# Tuning a minibinder against a DUF6916 domain

The starting design was a helical, 93-residue minibinder directed at a DUF6916 domain-containing protein from Aliidongia.

Target: MDQPPMDQQITADDFSPLVGRAFAPVGREERLTLVSVERGRVPPRATLRQPFVLFFQGSQDRLLPEGIYRFEVDGGRSFEFHVMPILTPPGAPQDYQAVFN

Starting design: MLTREEIEKRLKEILEKFPDDDDTFIIRKLINALIVYAKFPEKYPITPSTVEFVIEEATIQKENYFDDGDPEAKAIEEFIALLREMLKDLEKQ

Backbone model:
Amino acid sequence: MDQPPMDQQITADDFSPLVGRAFAPVGREERLTLVSVERGRVPPRATLRQPFVLFFQGSQDRLLPEGIYRFEVDGGRSFEFHVMPILTPPGAPQDYQAVFN
Amino acid sequence: MLTREEIEKRLKEILEKFPDDDDTFIIRKLINALIVYAKFPEKYPITPSTVEFVIEEATIQKENYFDDGDPEAKAIEEFIALLREMLKDLEKQ
């Protein structure tokens, strides 16, 4: 049975309360901390969902490769979404972005 | 075959066509990520799935924010065309 993509029913408000929480991709040891939720402008031609971007930080020791993962949040809901590592200075935590159009 | 230097250069040229505002927010983040991937390929490899994801998101951005005649819509078309060249090269490997 096919299910709709998880990100079609998800809004920025689902993530705002989770800033500071650890997101754990299932089957992997990496942990990402949600740092911020950045909302875009609602476009005149878009669906009703406001676009947004999640910013995460994780360890520089082990990079989570770009891809789609199921994330479990400690004590909370799980989510499935795409994440990309992005530019990080050496020695700083590794930054990631997840784009929700 | 596109070199990483050519990819980086063309991505930077495309990025400059977007004003720094809330309507271009997501497209600019996507382009910036790929500039970094082109510049640091050992840490951030560009894969077919990477390119396919960005094409899909860029298409949504074009449709949601811009009219066909807008300079930003044309810039997104240039971006997608570059991404398709990259995907073709990657699938030959």
């Amino acid at each position: 049975m096919d299910q709709p993509p998880m990100d079609q029913q998800i809004t920025a408000d689902d993530f705002s309360p989770l800033v500071g929480r650890a997101f754990a991709p299932v089957g992997r040891e990496e942990r990402l901390t949600l740092v911020s939720v950045e909302r875009g402008r609602v476009p005149p031609r878009a669906t009703l969902r406001q676009p947004f971007v999640l910013f995460f930080q994780g360890s520089q020791d082990r990079l989570l490769p770009e891809g789609i993962y199921r994330f479990e949040v400690d004590g909370g809901r799980s989510f499935e979404f795409h994440v990309m590592p992005i530019l990080t200075p050496p020695g700083a935590p590794q930054d990631y972005q997840a784009v929700f159009n | 075959m596109l070199t990483r230097e050519e990819i980086e250069k063309r991505l930077k040229e495309i990025l400059e066509k977007f004003p720094d505002d809330d309507d271009t927010f997501i497209i600019r983040k996507l382009i910036n990520a790929l500039i970094v991937y082109a510049k640091f390929p050992e840490k951030y490899p560009i894969t077919p799935s990477t390119v396919e994801f960005v094409i899909e998101e860029a298409t949504i951005q074009k449709e949601n924010y811009f009219d066909d005649g807008d300079p930003e819509a044309k810039a997104i078309e240039e971006f997608i065309a570059l991404l398709r060249e990259m995907l073709k090269d990657l699938e030959k490997q």

Binder helix 2 lay across the target's strands, covering a nonpolar surface and forming salt bridges with target Glu38 and Arg41. Helix 3 ran from target Glu66 to the target's last residue, Asn101, while the loop between these helices touched target Pro85 and Gln94. All structures and binding effects described here, however plausible, were computed rather than measured.

## Step 1

Asp23Glu/Phe25Ser/Ile26Tyr/Ser49Glu appeared highly detrimental to predicted binding. Binder Ser25 gave up the phenylalanine's packing against target Gly40 and Val53, Tyr26 lost touch with target Pro51, and Glu49 dropped the hydrogen bond to target Glu66, perhaps through charge repulsion. Any of these losses could have contributed.

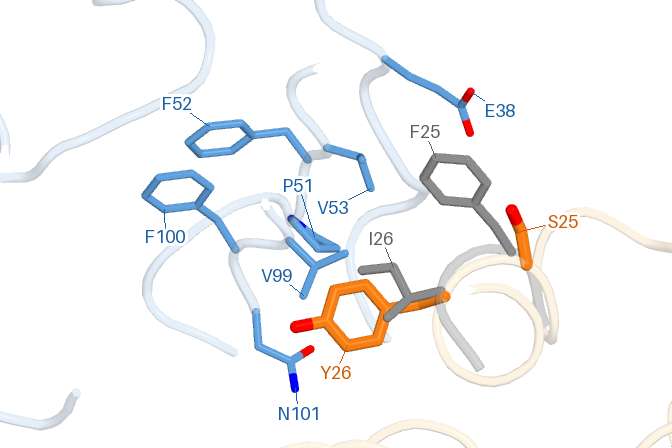
Ile26Tyr and Phe25Ser near target Glu38, Val53 and Val99, with old side chains gray, new ones orange and target residues blue. The close-ups each come from a single predicted structure, whose polar contacts are dashed; the discussion ignores those that don't recur across predictions.

## Step 2

Predicted binding strength for Asp22Pro/Phe25Trp/Thr50Asp/Tyr65Phe was far lower than for the running best, still the starting design. No reliable bound arrangement emerged. Plausibly, binder Pro22 sacrificed a salt bridge to target Arg41 and Asp50 repelled target Glu66.

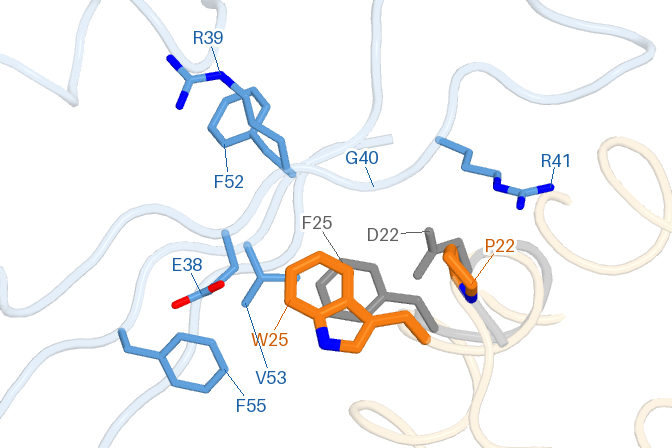
Phe25Trp and Asp22Pro with target Glu38, Arg41 and Val53.

## Step 3

The computed effect of Asp23Arg/Phe40Met/Lys43Asn/Tyr44Phe on binding was strongly detrimental. Reversing the charge at binder position 23 removed its salt bridge to target Arg41, and the shorter Asn43 lost hydrogen bonds to target Gln60 and Gln94. Bonds to the backbone of target Pro85 and Ile86 also disappeared. New nonpolar contacts from binder Met40 and Phe44 apparently could not compensate.

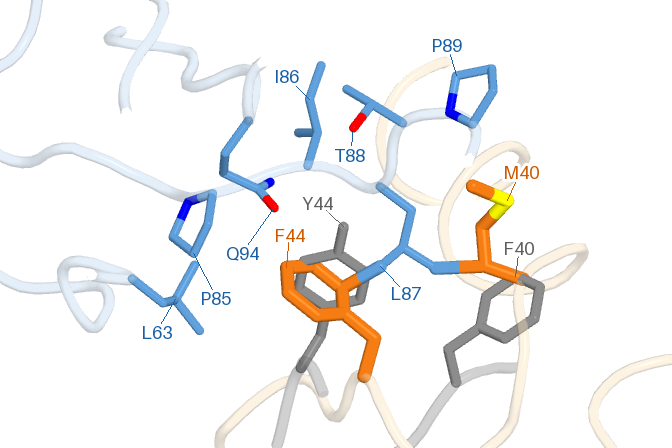
Tyr44Phe and Phe40Met with target Leu63, Pro85 and Leu87.

## Step 4

Lys29Arg/Tyr44Trp/Phe53Leu/Glu63Asp was predicted to give a poorer binder than the running best. Binder Trp44 spread onto target Leu63 and Leu64, but the hydrogen bonds to the backbone of target Pro85 and Ile86 were again missing. Binder Arg29 exchanged the salt bridge with target Glu38 for hydrogen bonds to target Gln97. Broader packing seemed a poor replacement for the original polar contacts.

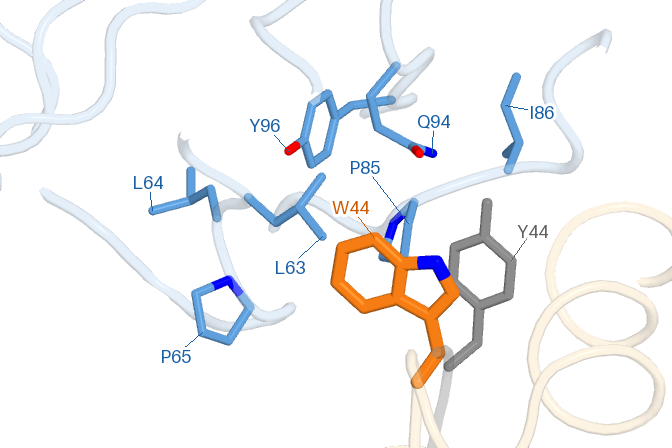
Tyr44Trp with target Leu63, Leu64, Pro85 and Ile86.

## Step 5

Our model suggested that Ala33Asn/Tyr37Leu/Glu57Asn/Tyr65Ile greatly hindered recognition of the target. Both binder tyrosines had combined packing against a target proline with a hydrogen bond to the target backbone. Their aliphatic replacements kept little or no contact, which probably outweighed the new bond from binder Asn33 to target Gln97.

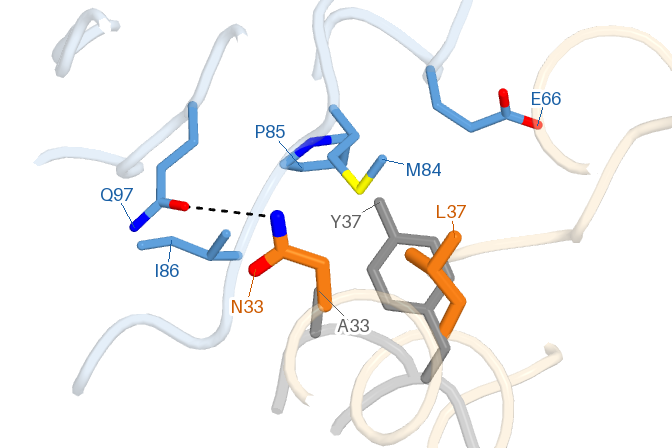
Tyr37Leu and Ala33Asn with target Met84, Pro85 and Gln97.

## Step 6

Lys29His/Glu63Asp appeared detrimental to modelled binding. Binder His29 still rested against target Val53 and Phe55 but, being shorter and mostly uncharged, formed no salt bridge with target Glu38. That loss was the likelier cause, since binder position 63 only grazed the target before and after.

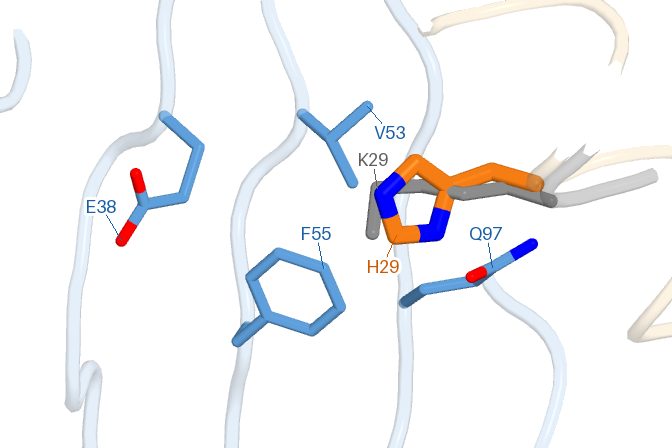
Lys29His with target Glu38, Val53, Phe55 and Gln97.

## Step 7

Computed binding strength for Val36Ile/Glu57Ser was lower than for the running best. Binder Ile36 preserved the contact with target Leu87. The small Ser57 kept a hydrogen bond to target Asn101 but lost its packing and backbone bond there, suggesting a looser hold on the target's terminus.

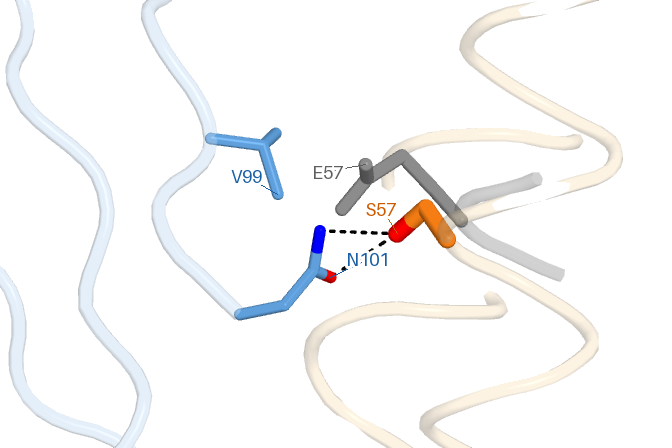
Glu57Ser with target Val99 and Asn101.

## Step 8

The predicted effect of Phe40Tyr/Glu57Lys on binding was favorable, and this variant became the running best. Binder Lys57 retained the hydrogen bonds to target Asn101 and laid its long side chain against target Val99. A positive charge may also suit the neighborhood of a terminal carboxylate. Binder Tyr40, like its predecessor, only brushed target Leu87, although its contribution was not isolated.

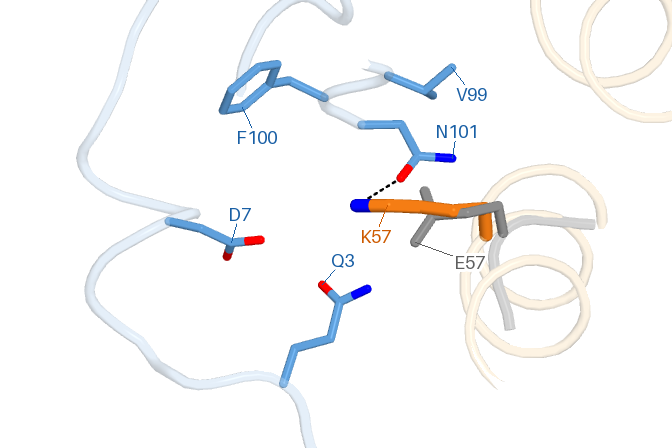
Glu57Lys with target Asp7, Val99 and Asn101.

## Step 9

With Lys29Arg/Ala33Gln/Lys43Phe/Gln61Thr, the design was expected to bind far more poorly than the running best. Binder Phe43 lost the hydrogen bond to target Gln94, and positions 57 and 61 each surrendered some contact with target Asn101. Binder Arg29 kept the salt bridge this time, and Gln33 gained contacts, though its bulk may have crowded the interface.

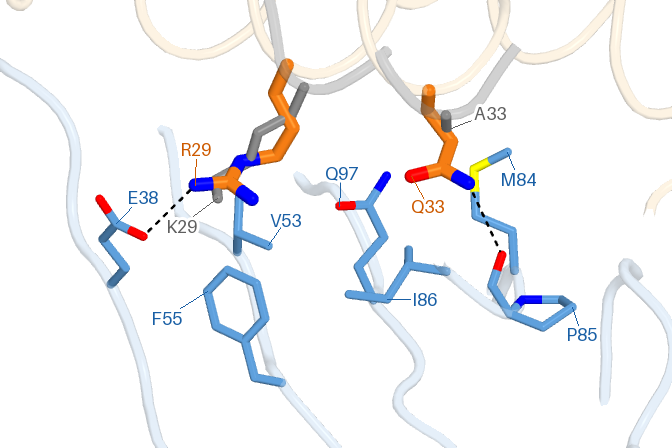
Lys29Arg and Ala33Gln with target Glu38, Phe55, Met84 and Pro85.

## Step 10

Our model suggested that Phe25Asp/Glu77Ala enhanced recognition of the target, and both substitutions were carried forward. The contacts did not explain this result. Binder Asp25 gave up aromatic packing and placed a like charge near target Glu38, while position 77, on helix 4, had no persistent target contact.

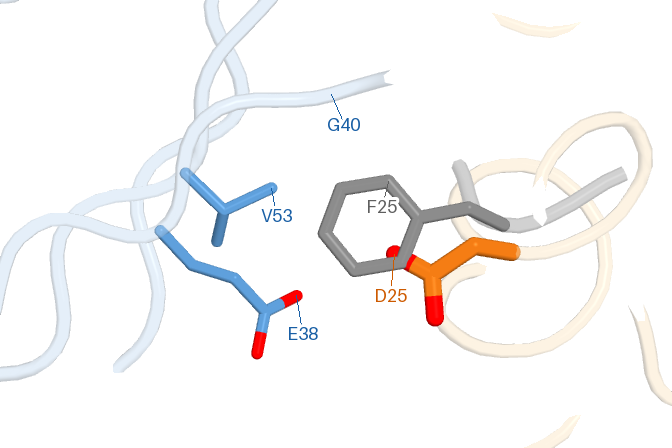
Phe25Asp with target Glu38, Gly40 and Val53.

## Step 11

Lys29His/Tyr37Trp/Tyr65Met/Asp67Pro appeared detrimental to predicted binding. Binder His29 reduced the salt bridge with target Glu38 to a hydrogen bond, and Pro67 abolished the one with target Arg45. These losses may have outweighed the added packing from binder Met65 and Trp37, even though the tryptophan preserved the backbone bond to target Pro85.

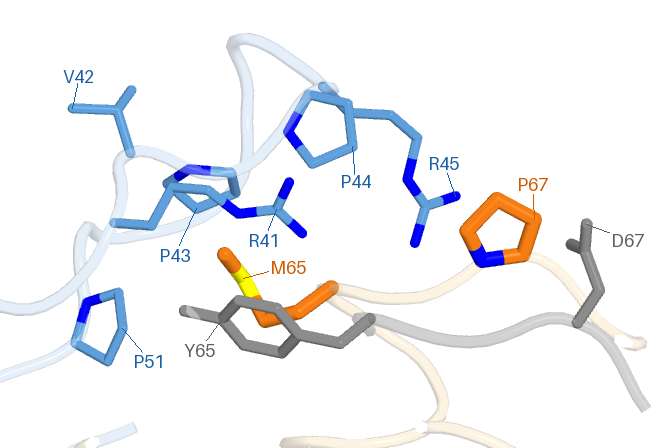
Tyr65Met and Asp67Pro with target Arg41, Pro43 and Arg45.

## Step 12

Modelled binding strength for Lys29His/Tyr37Trp/Thr50Ala/Tyr65Met was about level with the running best, which was retained. This variant differed from the previous one only in keeping binder Asp67 and introducing Ala50, which still touched target Glu66. One or both differences presumably made up the deficit, despite the missing salt bridge to target Glu38.

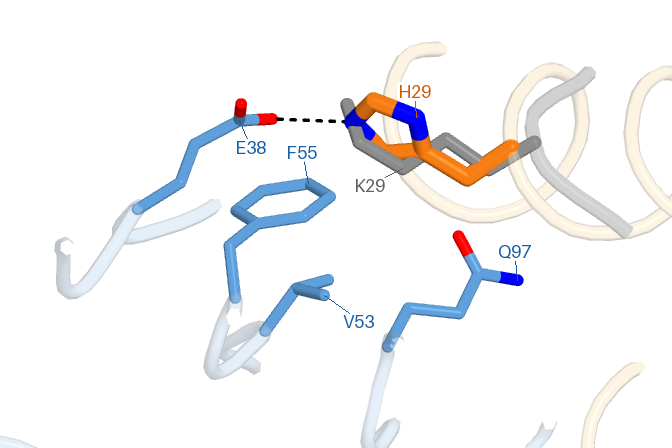
Lys29His beside target Glu38, Phe55 and Gln97.

## Step 13

The computed effect of Asp25Met/Thr50Ala/Val54Ser/Tyr65Met on binding was favorable, making this the running best. Binder Met25 removed the like charge beside target Glu38 and restored packing there and on target Val53. Binder Ala50 bonded to target Glu66 through backbone, Met65 lay against target Arg41 and Pro43, and Ser54 made no lasting contact. Relief of repulsion, with binder Lys29 intact, was a plausible explanation, but no single substitution could be credited.

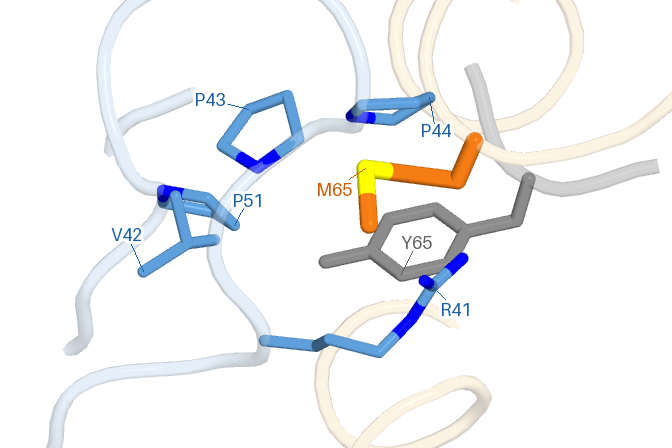
Tyr65Met with target Arg41, Pro43 and Pro51.

## Step 14

Lys29Tyr/Tyr37Ile was predicted to yield a poorer binder than the running best. Binder Tyr29 offered target Glu38 a hydrogen bond but no opposite charge. Binder Ile37 reached target Met84 yet lost both packing and hydrogen bonding at target Pro85, much as leucine had.

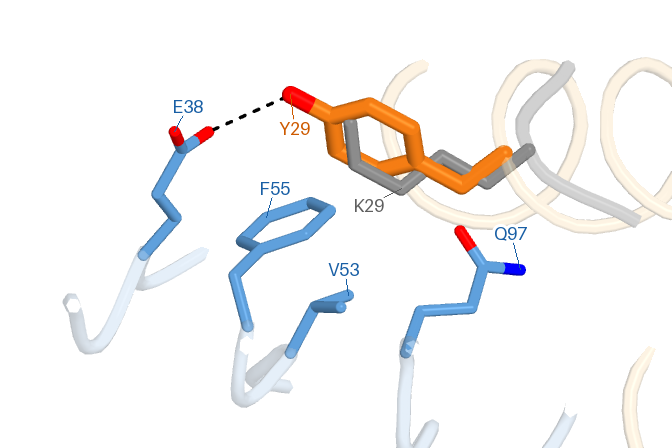
Lys29Tyr with target Glu38, Val53 and Phe55.

## Step 15

Our model suggested that Val36Tyr/Gln61Asn hindered recognition of the target. The larger binder Tyr36 found no partner beyond target Leu87. Binder Asn61, one methylene shorter than glutamine, lost the hydrogen bond to target Asn101, probably for lack of reach.

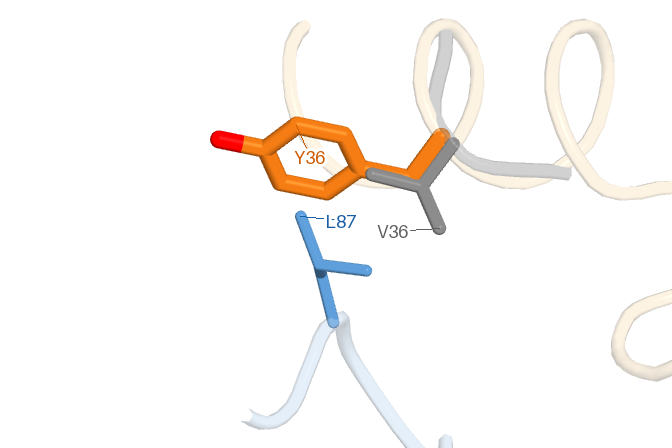
Val36Tyr with target Leu87.

## Step 16

Ile26Phe/Ala50Lys/Phe53Ser/Gln61Asn appeared severely detrimental to predicted binding, and the variant could not be placed reliably on the target. Binder Ile26 and Phe53 had both contacted target Val99, so enlarging one while shrinking the other may have spoiled that fit.

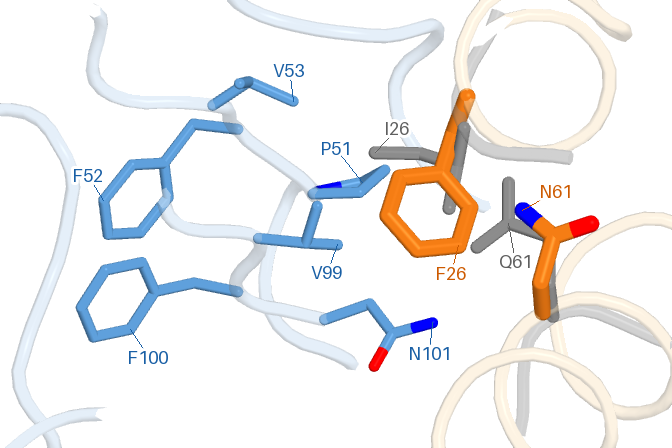
Ile26Phe and Gln61Asn, laid onto the earlier design's pose, with target Pro51, Val99 and Asn101.

## The final design and what the target wants

The overall best came from step 13 and carried Phe25Met/Phe40Tyr/Thr50Ala/Val54Ser/Glu57Lys/Tyr65Met/Glu77Ala. It was predicted to bind far better than the start, with a confidently modelled interface.

Final design: MLTREEIEKRLKEILEKFPDDDDTMIIRKLINALIVYAKYPEKYPITPSAVEFSIEKATIQKENMFDDGDPEAKAIAEFIALLREMLKDLEKQ

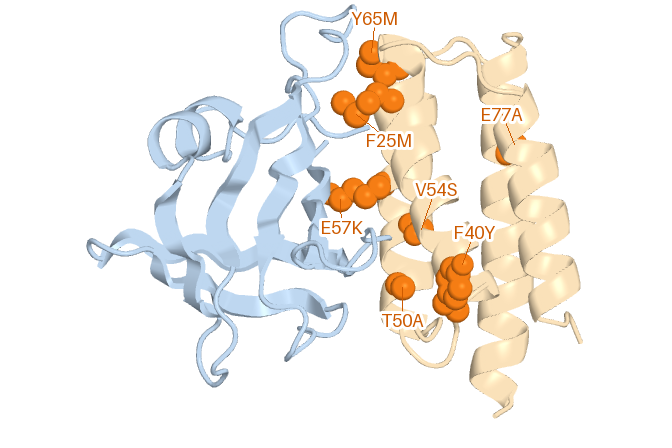
The final complex, with the target pale blue, the binder pale orange and side chains that differ from the start as orange spheres.

Because substitutions came in groups, the preferences of individual positions remain inferences. On binder helix 2, the predictions favored an acid at 23 facing target Arg41, moderate nonpolar side chains at 25 and 26, and lysine at 29 to pair with target Glu38 while covering target Val53 and Phe55. An aromatic ring at 25 was dispensable. Around target Pro85, they favored binder Tyr37, Lys43 and Tyr44, which combined packing with hydrogen bonding.

On binder helix 3, they favored a small neutral residue at 50 beside target Glu66, phenylalanine at 53, and the long Lys57 and Gln61 at target Asn101. Methionine at binder position 65 was compatible with target Arg41 and Pro43.

The predictions argued against aliphatic residues at binder position 37, shortened side chains at 57 and 61, acids facing target Glu66, and bulk gained at the expense of a salt bridge or a hydrogen bond to the target's Pro85–Ile86 backbone.